Side-chain replacements in a nanobody against the arginine repressor

The target is the arginine repressor from Gammaproteobacteria.

Target sequence: MTQAKLLAAFKALLKEERYGSQGEIVEALKQQGFSNVSQSKVSRMLSKHGAVRTRNAKQEMVYCLPAEISVPSAKAPLNQLVLDIQHNDVMVIIRTSPGAAQLIARLLDSVGKKEGVLGTIAGDDTIFIAPLKVSEIDFTLEKVKSLFEAHSVVPDNAE

Starting nanobody, numbered sequentially along the chain: QVQLQESGGGLVQAGGSLRLSCAASGNISSIRSMGWYRQAPGKEREFVAGIYKSATYYADSVKGRFTISRDNAKNTVYLQMNSLKPEDTAVYYCAAFPRGTISSYWGQGTQVTVSS

Structure prediction before any mutation:
């Protein structure tokens, strides 16, 4: 079994949104034929690939991979991870699900200065966003809000 | 509470010009910034231009063609649109951003149609 096959199986398991512990992921991988996988390897794969815990449709806390983001095509998974957006006239502050802040901040950085984001600092569940200029903070805030807005909840109607 | 009223939209041939106005009323002393956004059919609303005090900001697609300005005595913001292209066709919305809140105020929009 190659590492590429292990990684693909791991990603497929996380897309099922059924596994709430690293031990469950290890067991599932072993059942697929990856008999030498360890919990320490699963832990490293979760961290390396930015896995987060979220509630599935049954309200269970499970591991998942946030969808890879191109600007603004993947809004639905991200707005489930964003809990609050505020500002203090200098910086925009986002509160996120536990473990989600660093991934979301990296995605905001990839949007870049064109969208009014100079940079971000993320902890576990909080992101500080520096606007390109403080005088732009209102426009930066509006852009950030629009990236996570659930306006596509009825996708058949078009925006 | 702030009320915004856009005007000045209409039909214009490509290469032509229009001037949009946005008059603000109500609790206007709380407004920090104002801006223009637009939404074409089937597309998300996008930033066009913004103004904060004397500083102005523009989307790349309109730089050099559009100019935002403000008349503080009339509490009105203008968007001068020159060298209009069919791609500029959209509903244009005025927005106001007050101090001390993340809320924003929006007008009802004015249609701009640029014919080829």
């Amino acid at each position: 079994m190659t590492q590429a096959k292990l990684l693909a199986a791991f990603k497929a398991l996380l897309k099922e949104e059924r596994y709430g512990s690293q031990g469950e992921i290890v067991e599932a991988l072993k059942q697929q034929g990856f008999s030498n996988v360890s919990q320490s390897k699963v832990s490293r794969m979760l961290s390396k690939h930015g896995a987060v815990r979220t509630r599935n449709a049954k309200q269970e806390m499970v591991y998942c991979l946030p969808a890879e983001i191109s600007v603004p095509s993947a809004k639905a998974p991200l707005n489930q991870l964003v809990l609050d957006i505020q500002h203090n006239d200098v910086m925009v502050i986002i509160r996120t699900s536990p473990g989600a802040a660093q991934l979301i901040a990296r995605l905001l950085d990839s949007v870049g200065k064109k969208e009014g984001v100079l940079g971000t600092i993320a902890g576990d569940d909080t992101i500080f966003i520096a606007p390109l200029k403080v005088s732009e903070i209102d426009f930066t805030l509006e852009k950030v809000k629009s990236l996570f807005e659930a306006h596509s909840v009825v996708p058949d109607n078009a925006e | 509470q702030v009320q915004l009223q856009e005007s000045g939209g209409g039909l214009v041939q490509a290469g032509g010009s229009l001037r949009l106005s946005c008059a603000a009323s109500g609790n206007i002393s709380s407004i920090r910034s104002m801006g223009w956004y637009r939404q074409a059919p089937g597309k998300e609303r996008e930033f066009v231009a913004g103004i904060y005090k004397s500083a102005t900001y523009y989307a790349d697609s309109v730089k050099g063609r559009f100019t935002i300005s403000r008349d503080n005595a009339k509490n009105t913001v203008y968007l001068q649109m020159n060298s209009l292209k069919p791609e500029d066709t959209a509903v244009y919305y005025c927005a106001a951003f007050p101090r001390g809140t993340i809320s924003s105020y929006w007008g009802q929009g004015t249609q701009v149609t640029v014919s080829s």

None of these binders has been made or tested, and all structures and outcomes are computed predictions.

1. Do R32->K and F97->H together reduce the binder's affinity for the target? Yes, they are predicted to reduce it greatly. In the starting design, R32 in CDR1 forms salt bridges with target D89 and D138 and a hydrogen bond with target H87, while F97 in CDR3 rests against target D138, F139 and E142. Lysine keeps the charge and histidine keeps a ring, but the mutant cannot be placed reliably on the target, so there are no new contacts to explain the loss. The starting design remains the template, meaning the best design so far, on which the next mutant is built.

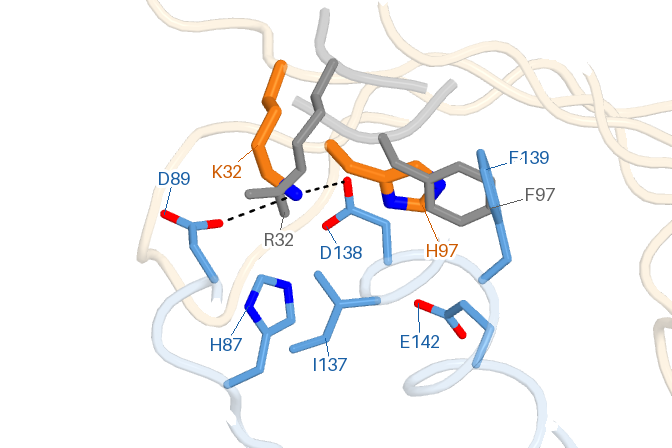
R32->K and F97->H near target H87, D89, D138, F139 and E142, with old side chains in gray, new ones in orange and target residues in blue. Dashes in these pictures mark polar contacts in a single prediction; the text counts only contacts that most of the models share.

2. How would I51->T and Y52->T, both in CDR2, change the interaction with the target? They would be expected to weaken it. Binder position 51 only grazes target F139 with either side chain. Binder Y52 lies against target S135, whereas the smaller threonine hardly reaches it, and binder R32 also loses its hydrogen bond to target H87. The missing ring is a plausible cause, though the replacements are not tried separately. Neither is kept.

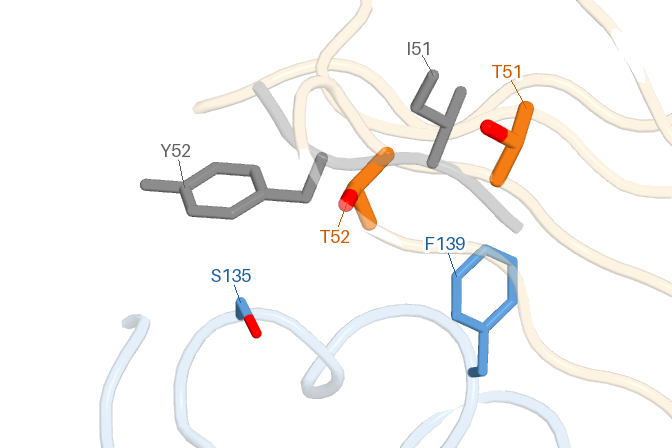
Y52->T and I51->T beside target S135 and F139.

3. Is the mutant with I51->M, Y52->P and S104->D a weaker or stronger partner for the target? Much weaker, the prediction suggests. No dependable bound structure emerges, so any reason must be inferred from the template. Proline would remove the CDR2 ring that meets target S135 and constrain the backbone. In CDR3, aspartate at 104 would bring a negative charge near target E142, although target K145 is also close. The template stays as it is.

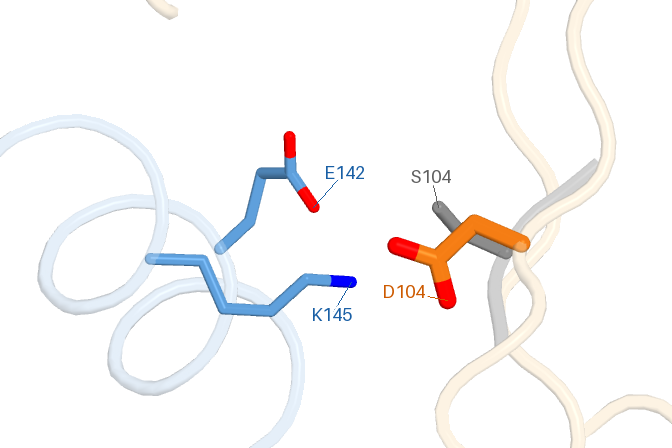
S104->D near target E142 and K145, with the mutant laid onto the template's pose.

4. Suppose A55->D and I102->N were present. Would the nanobody become a poorer binder? No, it is predicted to become a better one. In CDR3, I102 sits against target Q86 and L141, and its backbone hydrogen-bonds to target K145. Asparagine preserves all this, adds contact with target H87 and hydrogen-bonds to that residue's backbone, which suggests that a small amide suits this strand. In CDR2, D55 brushes target S135 where alanine has no lasting contact, and framework Y93 and W106 now meet target V154. The contacts point toward N102, but the credit cannot be divided. Both replacements enter the template.

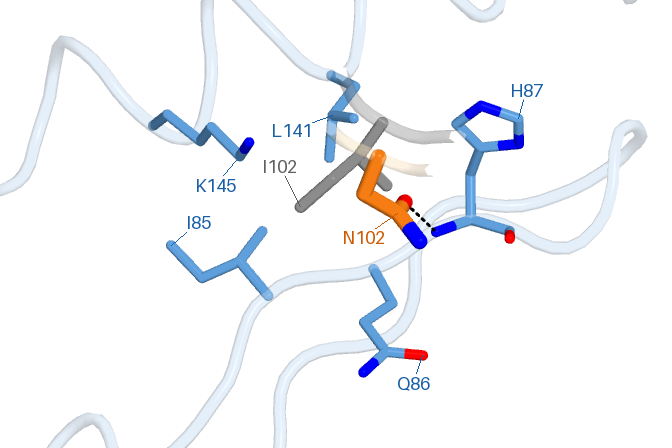
I102->N among target Q86, H87, L141 and K145.

5. Do F97->H and P98->L, both in CDR3, reduce the binder's affinity? No, they leave the computed affinity about where it is. Histidine covers target D138, F139 and E142 as phenylalanine does, and binder position 98 has no consistent contact either way. Framework F47 gains contact with target K143. Against that, binder S33 no longer packs against target D138, and binder N102 loses its contact with target L141 and its backbone hydrogen bond to target K145. These shifts may cancel out. The template is unchanged.

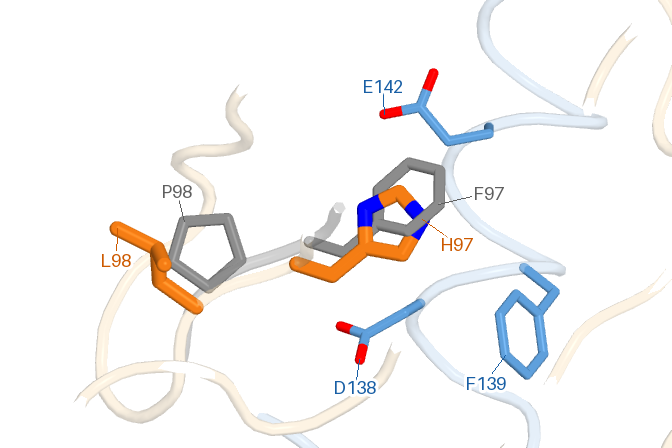
F97->H and P98->L with target D138, F139 and E142.

6. How would R32->K, F97->H and P98->L together change the interaction? They would strengthen it, according to the prediction. Binder K32 gives up arginine's hydrogen bond to target H87, but keeps the salt bridges to target D89 and D138 and settles against D138. Binder H97 and L98 behave as in mutant 5, and the contact between binder N102 and target L141 survives. Only R32->K separates this mutant from mutant 5, so lysine makes the difference here, perhaps by fitting the acidic patch more closely. Its benefit seems to depend on context, since mutant 1 also has K32 and H97 but lacks D55, L98 and N102. All three replacements join the template.

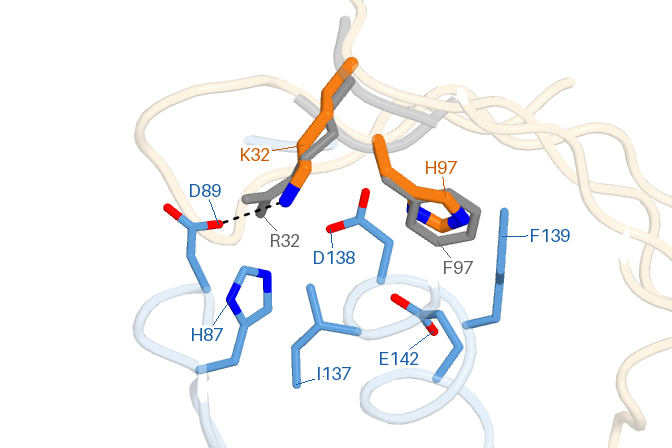
R32->K and F97->H beside target H87, D89, D138, F139 and E142.

7. Is the mutant with S33->Y, H97->S and N102->D a weaker or stronger partner? Far weaker, as modelled, with no trustworthy placement on the target. In the template, S33 in CDR1 hydrogen-bonds to target D138 and touches F139, where tyrosine may be too bulky. Serine at 97 removes the ring lying on the target helix, and aspartate at 102 lacks the amide that can donate a hydrogen bond to the backbone of target H87. Any of these could be responsible, and none is kept.

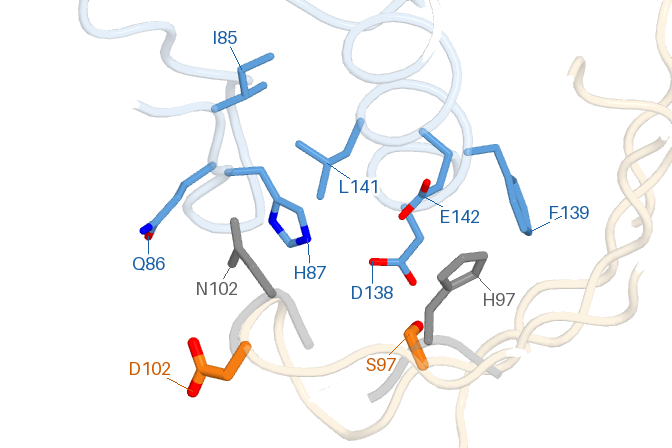
N102->D and H97->S near target Q86, H87, D138, F139 and E142, with the mutant laid onto the template's pose.

8. Suppose CDR3 carried N102->Q and Y105->N. Would this make a poorer binder? Yes, a poorer one is predicted. Glutamine retains the hydrogen bond to the backbone of target H87 but loses contact with target L141. Binder Y105 lies against target N157 and A158, whereas asparagine only skims N157. A new hydrogen bond from binder S104 to target E142 apparently does not make up for the lost packing. The template stands.

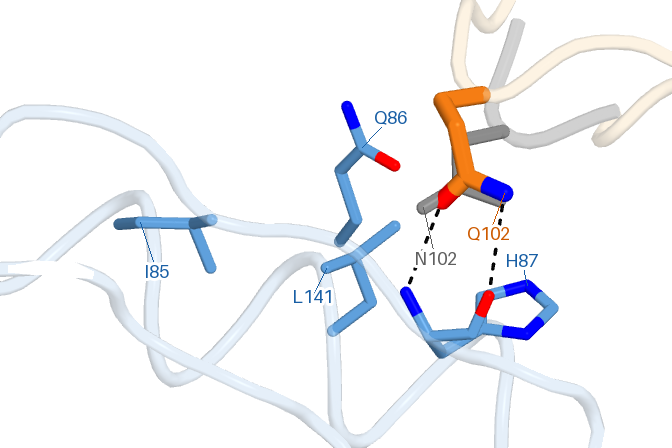
N102->Q among target I85, Q86, H87 and L141.

9. Do G50->W, A59->G and Y105->L reduce affinity? Yes, predicted affinity falls sharply, and the mutant's position on the target is uncertain. In the template's CDR2, G50 is just within reach of target F139, so tryptophan may crowd the interface there. Binder A59 makes only glancing contact with target E115, while leucine at 105 removes the ring that meets target N157 and A158. The causes cannot be separated, and all three replacements are dropped.

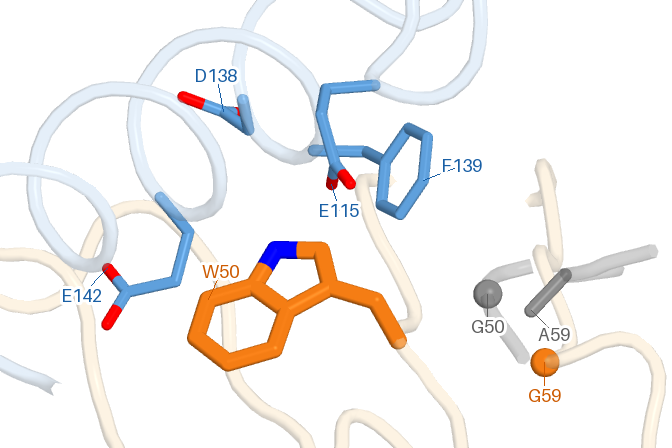
G50->W and A59->G with target E115, D138, F139 and E142.

10. How would K32->I and A59->R change the interaction? They are computed to weaken it greatly, and the binder moves to a different pose. Isoleucine cannot form lysine's salt bridges to target D89 and D138, and it ends up grazing target L107 and S110. Binder position 59 leaves target E115 and, as arginine, meets the target's P98. Losing the positive charge at 32 plausibly releases an anchor, though R59 may contribute. Neither replacement is kept.

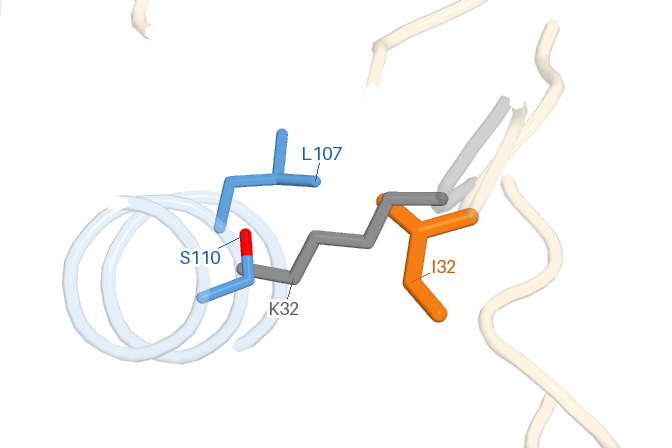
K32->I near target L107 and S110, with the template laid onto the mutant's pose.

11. Is the mutant with S33->G, Y52->W and S103->G a weaker or stronger partner? It is expected to be much weaker, and no convincing complex is found. Glycine at 33 removes the hydroxyl available to bond with target D138, and glycine at 103 removes a CDR3 side chain next to target A158. Tryptophan at 52 puts a larger ring beside target S135. Lost contacts, looser loops and crowding are all possible reasons. The template does not change.

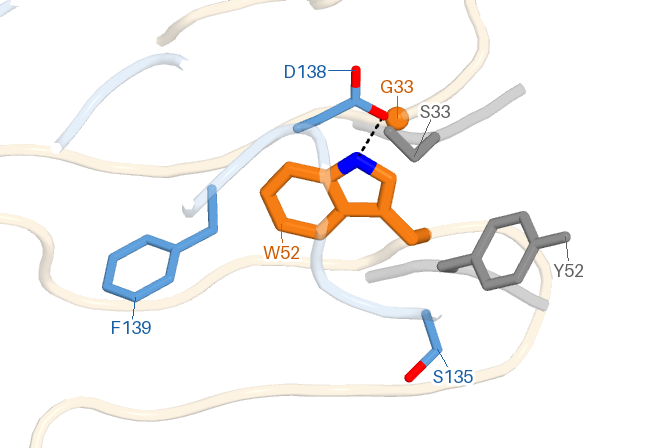
Y52->W and S33->G beside target S135, D138 and F139.

12. Suppose Y57->K and A59->G were present in CDR2. Would the nanobody bind more poorly? Yes, far more poorly in the prediction. Binder Y57 hydrogen-bonds to target S135 and lies against E136 and F139. Lysine gains a salt bridge to target E136 but lets go of S135 and F139, and binder G59 loses touch with target E115. Binder K32, S33 and F47 also lose packing against target D138, F139 and K143, respectively. Although binder R45 and S104 gain hydrogen bonds, the looser fit along the target helix seems to matter more. The template is retained.

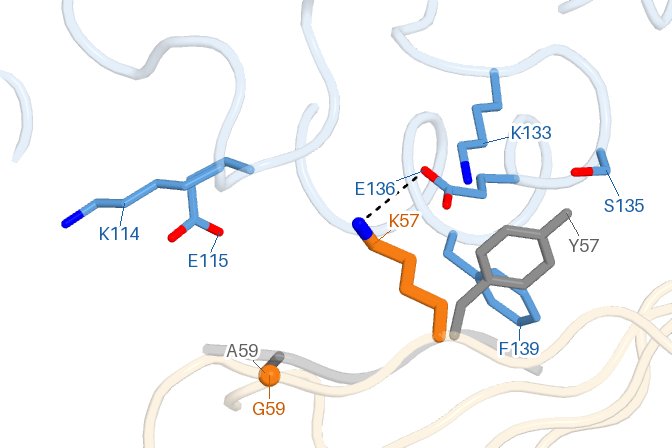
Y57->K and A59->G with target E115, S135, E136 and F139.

13. Do S54->E and Y57->S, both in CDR2, reduce affinity? No, they raise the predicted affinity. Serine at 57 stays against target E136 and F139, and its hydrogen bond goes to E136 instead of S135. Binder D55 now packs against target S135 and hydrogen-bonds to it, perhaps because the smaller neighbor leaves room. Framework R45 loses a salt bridge to target E149. Binder E54, like the serine it replaces, has no regular contact, so S57 is the likelier contributor, though it is not tried alone. Both replacements pass into the template.

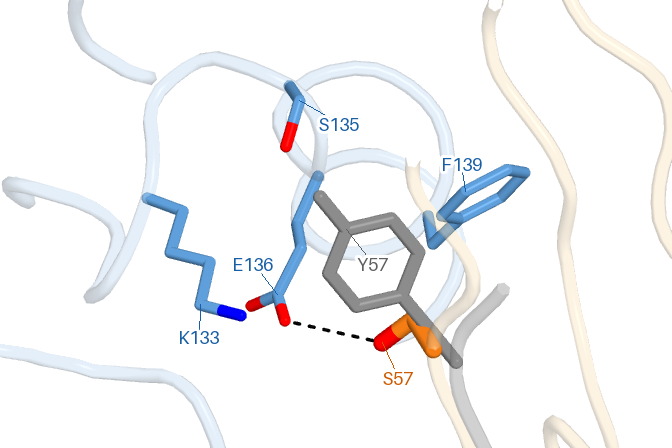
Y57->S beside target K133, S135, E136 and F139.

14. How would Y52->G, Y58->I and T101->S change the interaction? They would weaken the modelled interaction. Glycine at 52 gives up the contact with target S135, and binder D55 stops packing there too. The faint contacts of binder Y58 with target E115 and binder T101 with target H87 disappear, as does the backbone hydrogen bond from framework D60 to target E115. Binder R45 regains its salt bridge to target E149, but the thinner cover around S135 may outweigh it. None of the replacements is adopted.

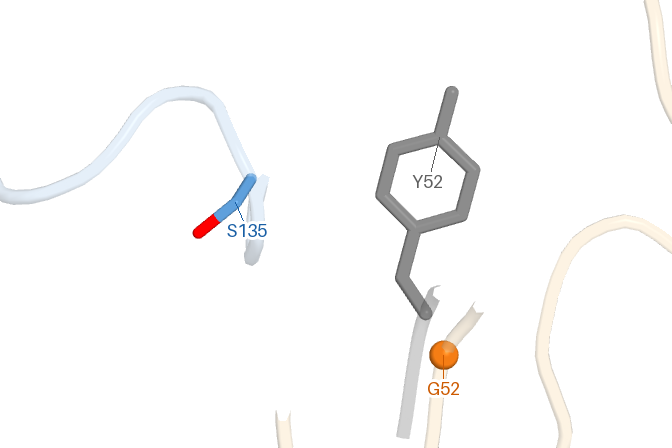
Y52->G beside target S135.

15. Is the mutant with S57->G and Y105->R a weaker or stronger partner? Weaker, it appears from the prediction. Glycine at 57 loses the hydrogen bond to target E136 and the contact with F139, and framework D60 parts from target E115. Binder Y105 has no persistent contact in this template, whereas arginine meets target N157 and forms a salt bridge with E159. Binder R45 also pairs with target E149 again. Gains toward the target's possibly mobile end may be worth less than the contacts lost around CDR2. The template is kept.

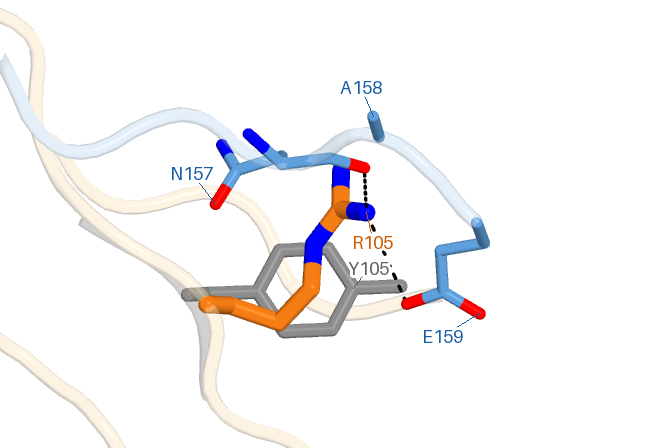
Y105->R near target N157, A158 and E159.

The best design overall is mutant 13, which carries R32->K, S54->E, A55->D, Y57->S, F97->H, P98->L and I102->N. It is predicted to bind far better than the starting nanobody, with moderate confidence in the modelled interface.

Final sequence: QVQLQESGGGLVQAGGSLRLSCAASGNISSIKSMGWYRQAPGKEREFVAGIYKEDTSYADSVKGRFTISRDNAKNTVYLQMNSLKPEDTAVYYCAAHLRGTNSSYWGQGTQVTVSS

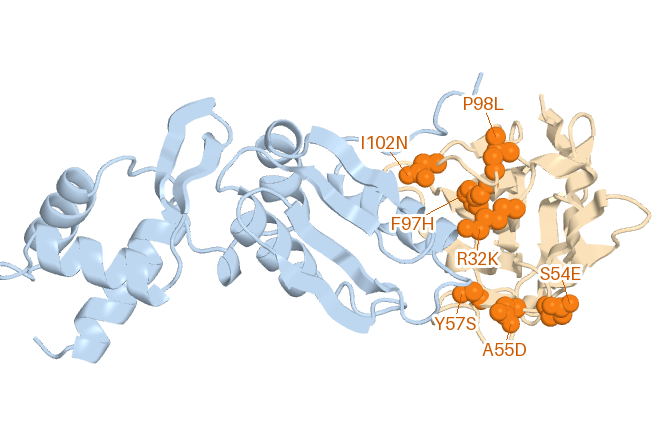
The whole final complex, with the target in pale blue, the binder in pale orange and the side chains that differ from the start as orange spheres.

The predictions favor a binder that covers the target helix around D138, F139 and E142 and reaches the nearby strand at Q86 and H87. Binder position 32 appears to need a positive charge for target D89 and D138, with lysine preferred once D55, H97, L98 and N102 are present. The favored design has a small hydrogen-bonding side chain at 33, a ring at 97, and asparagine at 102 to bond with the backbone of target H87. In CDR2, Y52 and D55 meet target S135, while serine at 57 bonds to target E136 and stays against F139. Framework Y37, R45, F47 and W106 add contacts along the helix, and framework E44 pairs with target K75.

The predictions disfavor mutants that remove the charge at 32, put bulky rings at 33 or 50, replace Y52 or A59, lengthen or charge the side chain at 102, or trim contacting serines to glycine, although each of these warnings comes from replacements made in combination. They also argue against gaining a salt bridge at the cost of packing around target F139.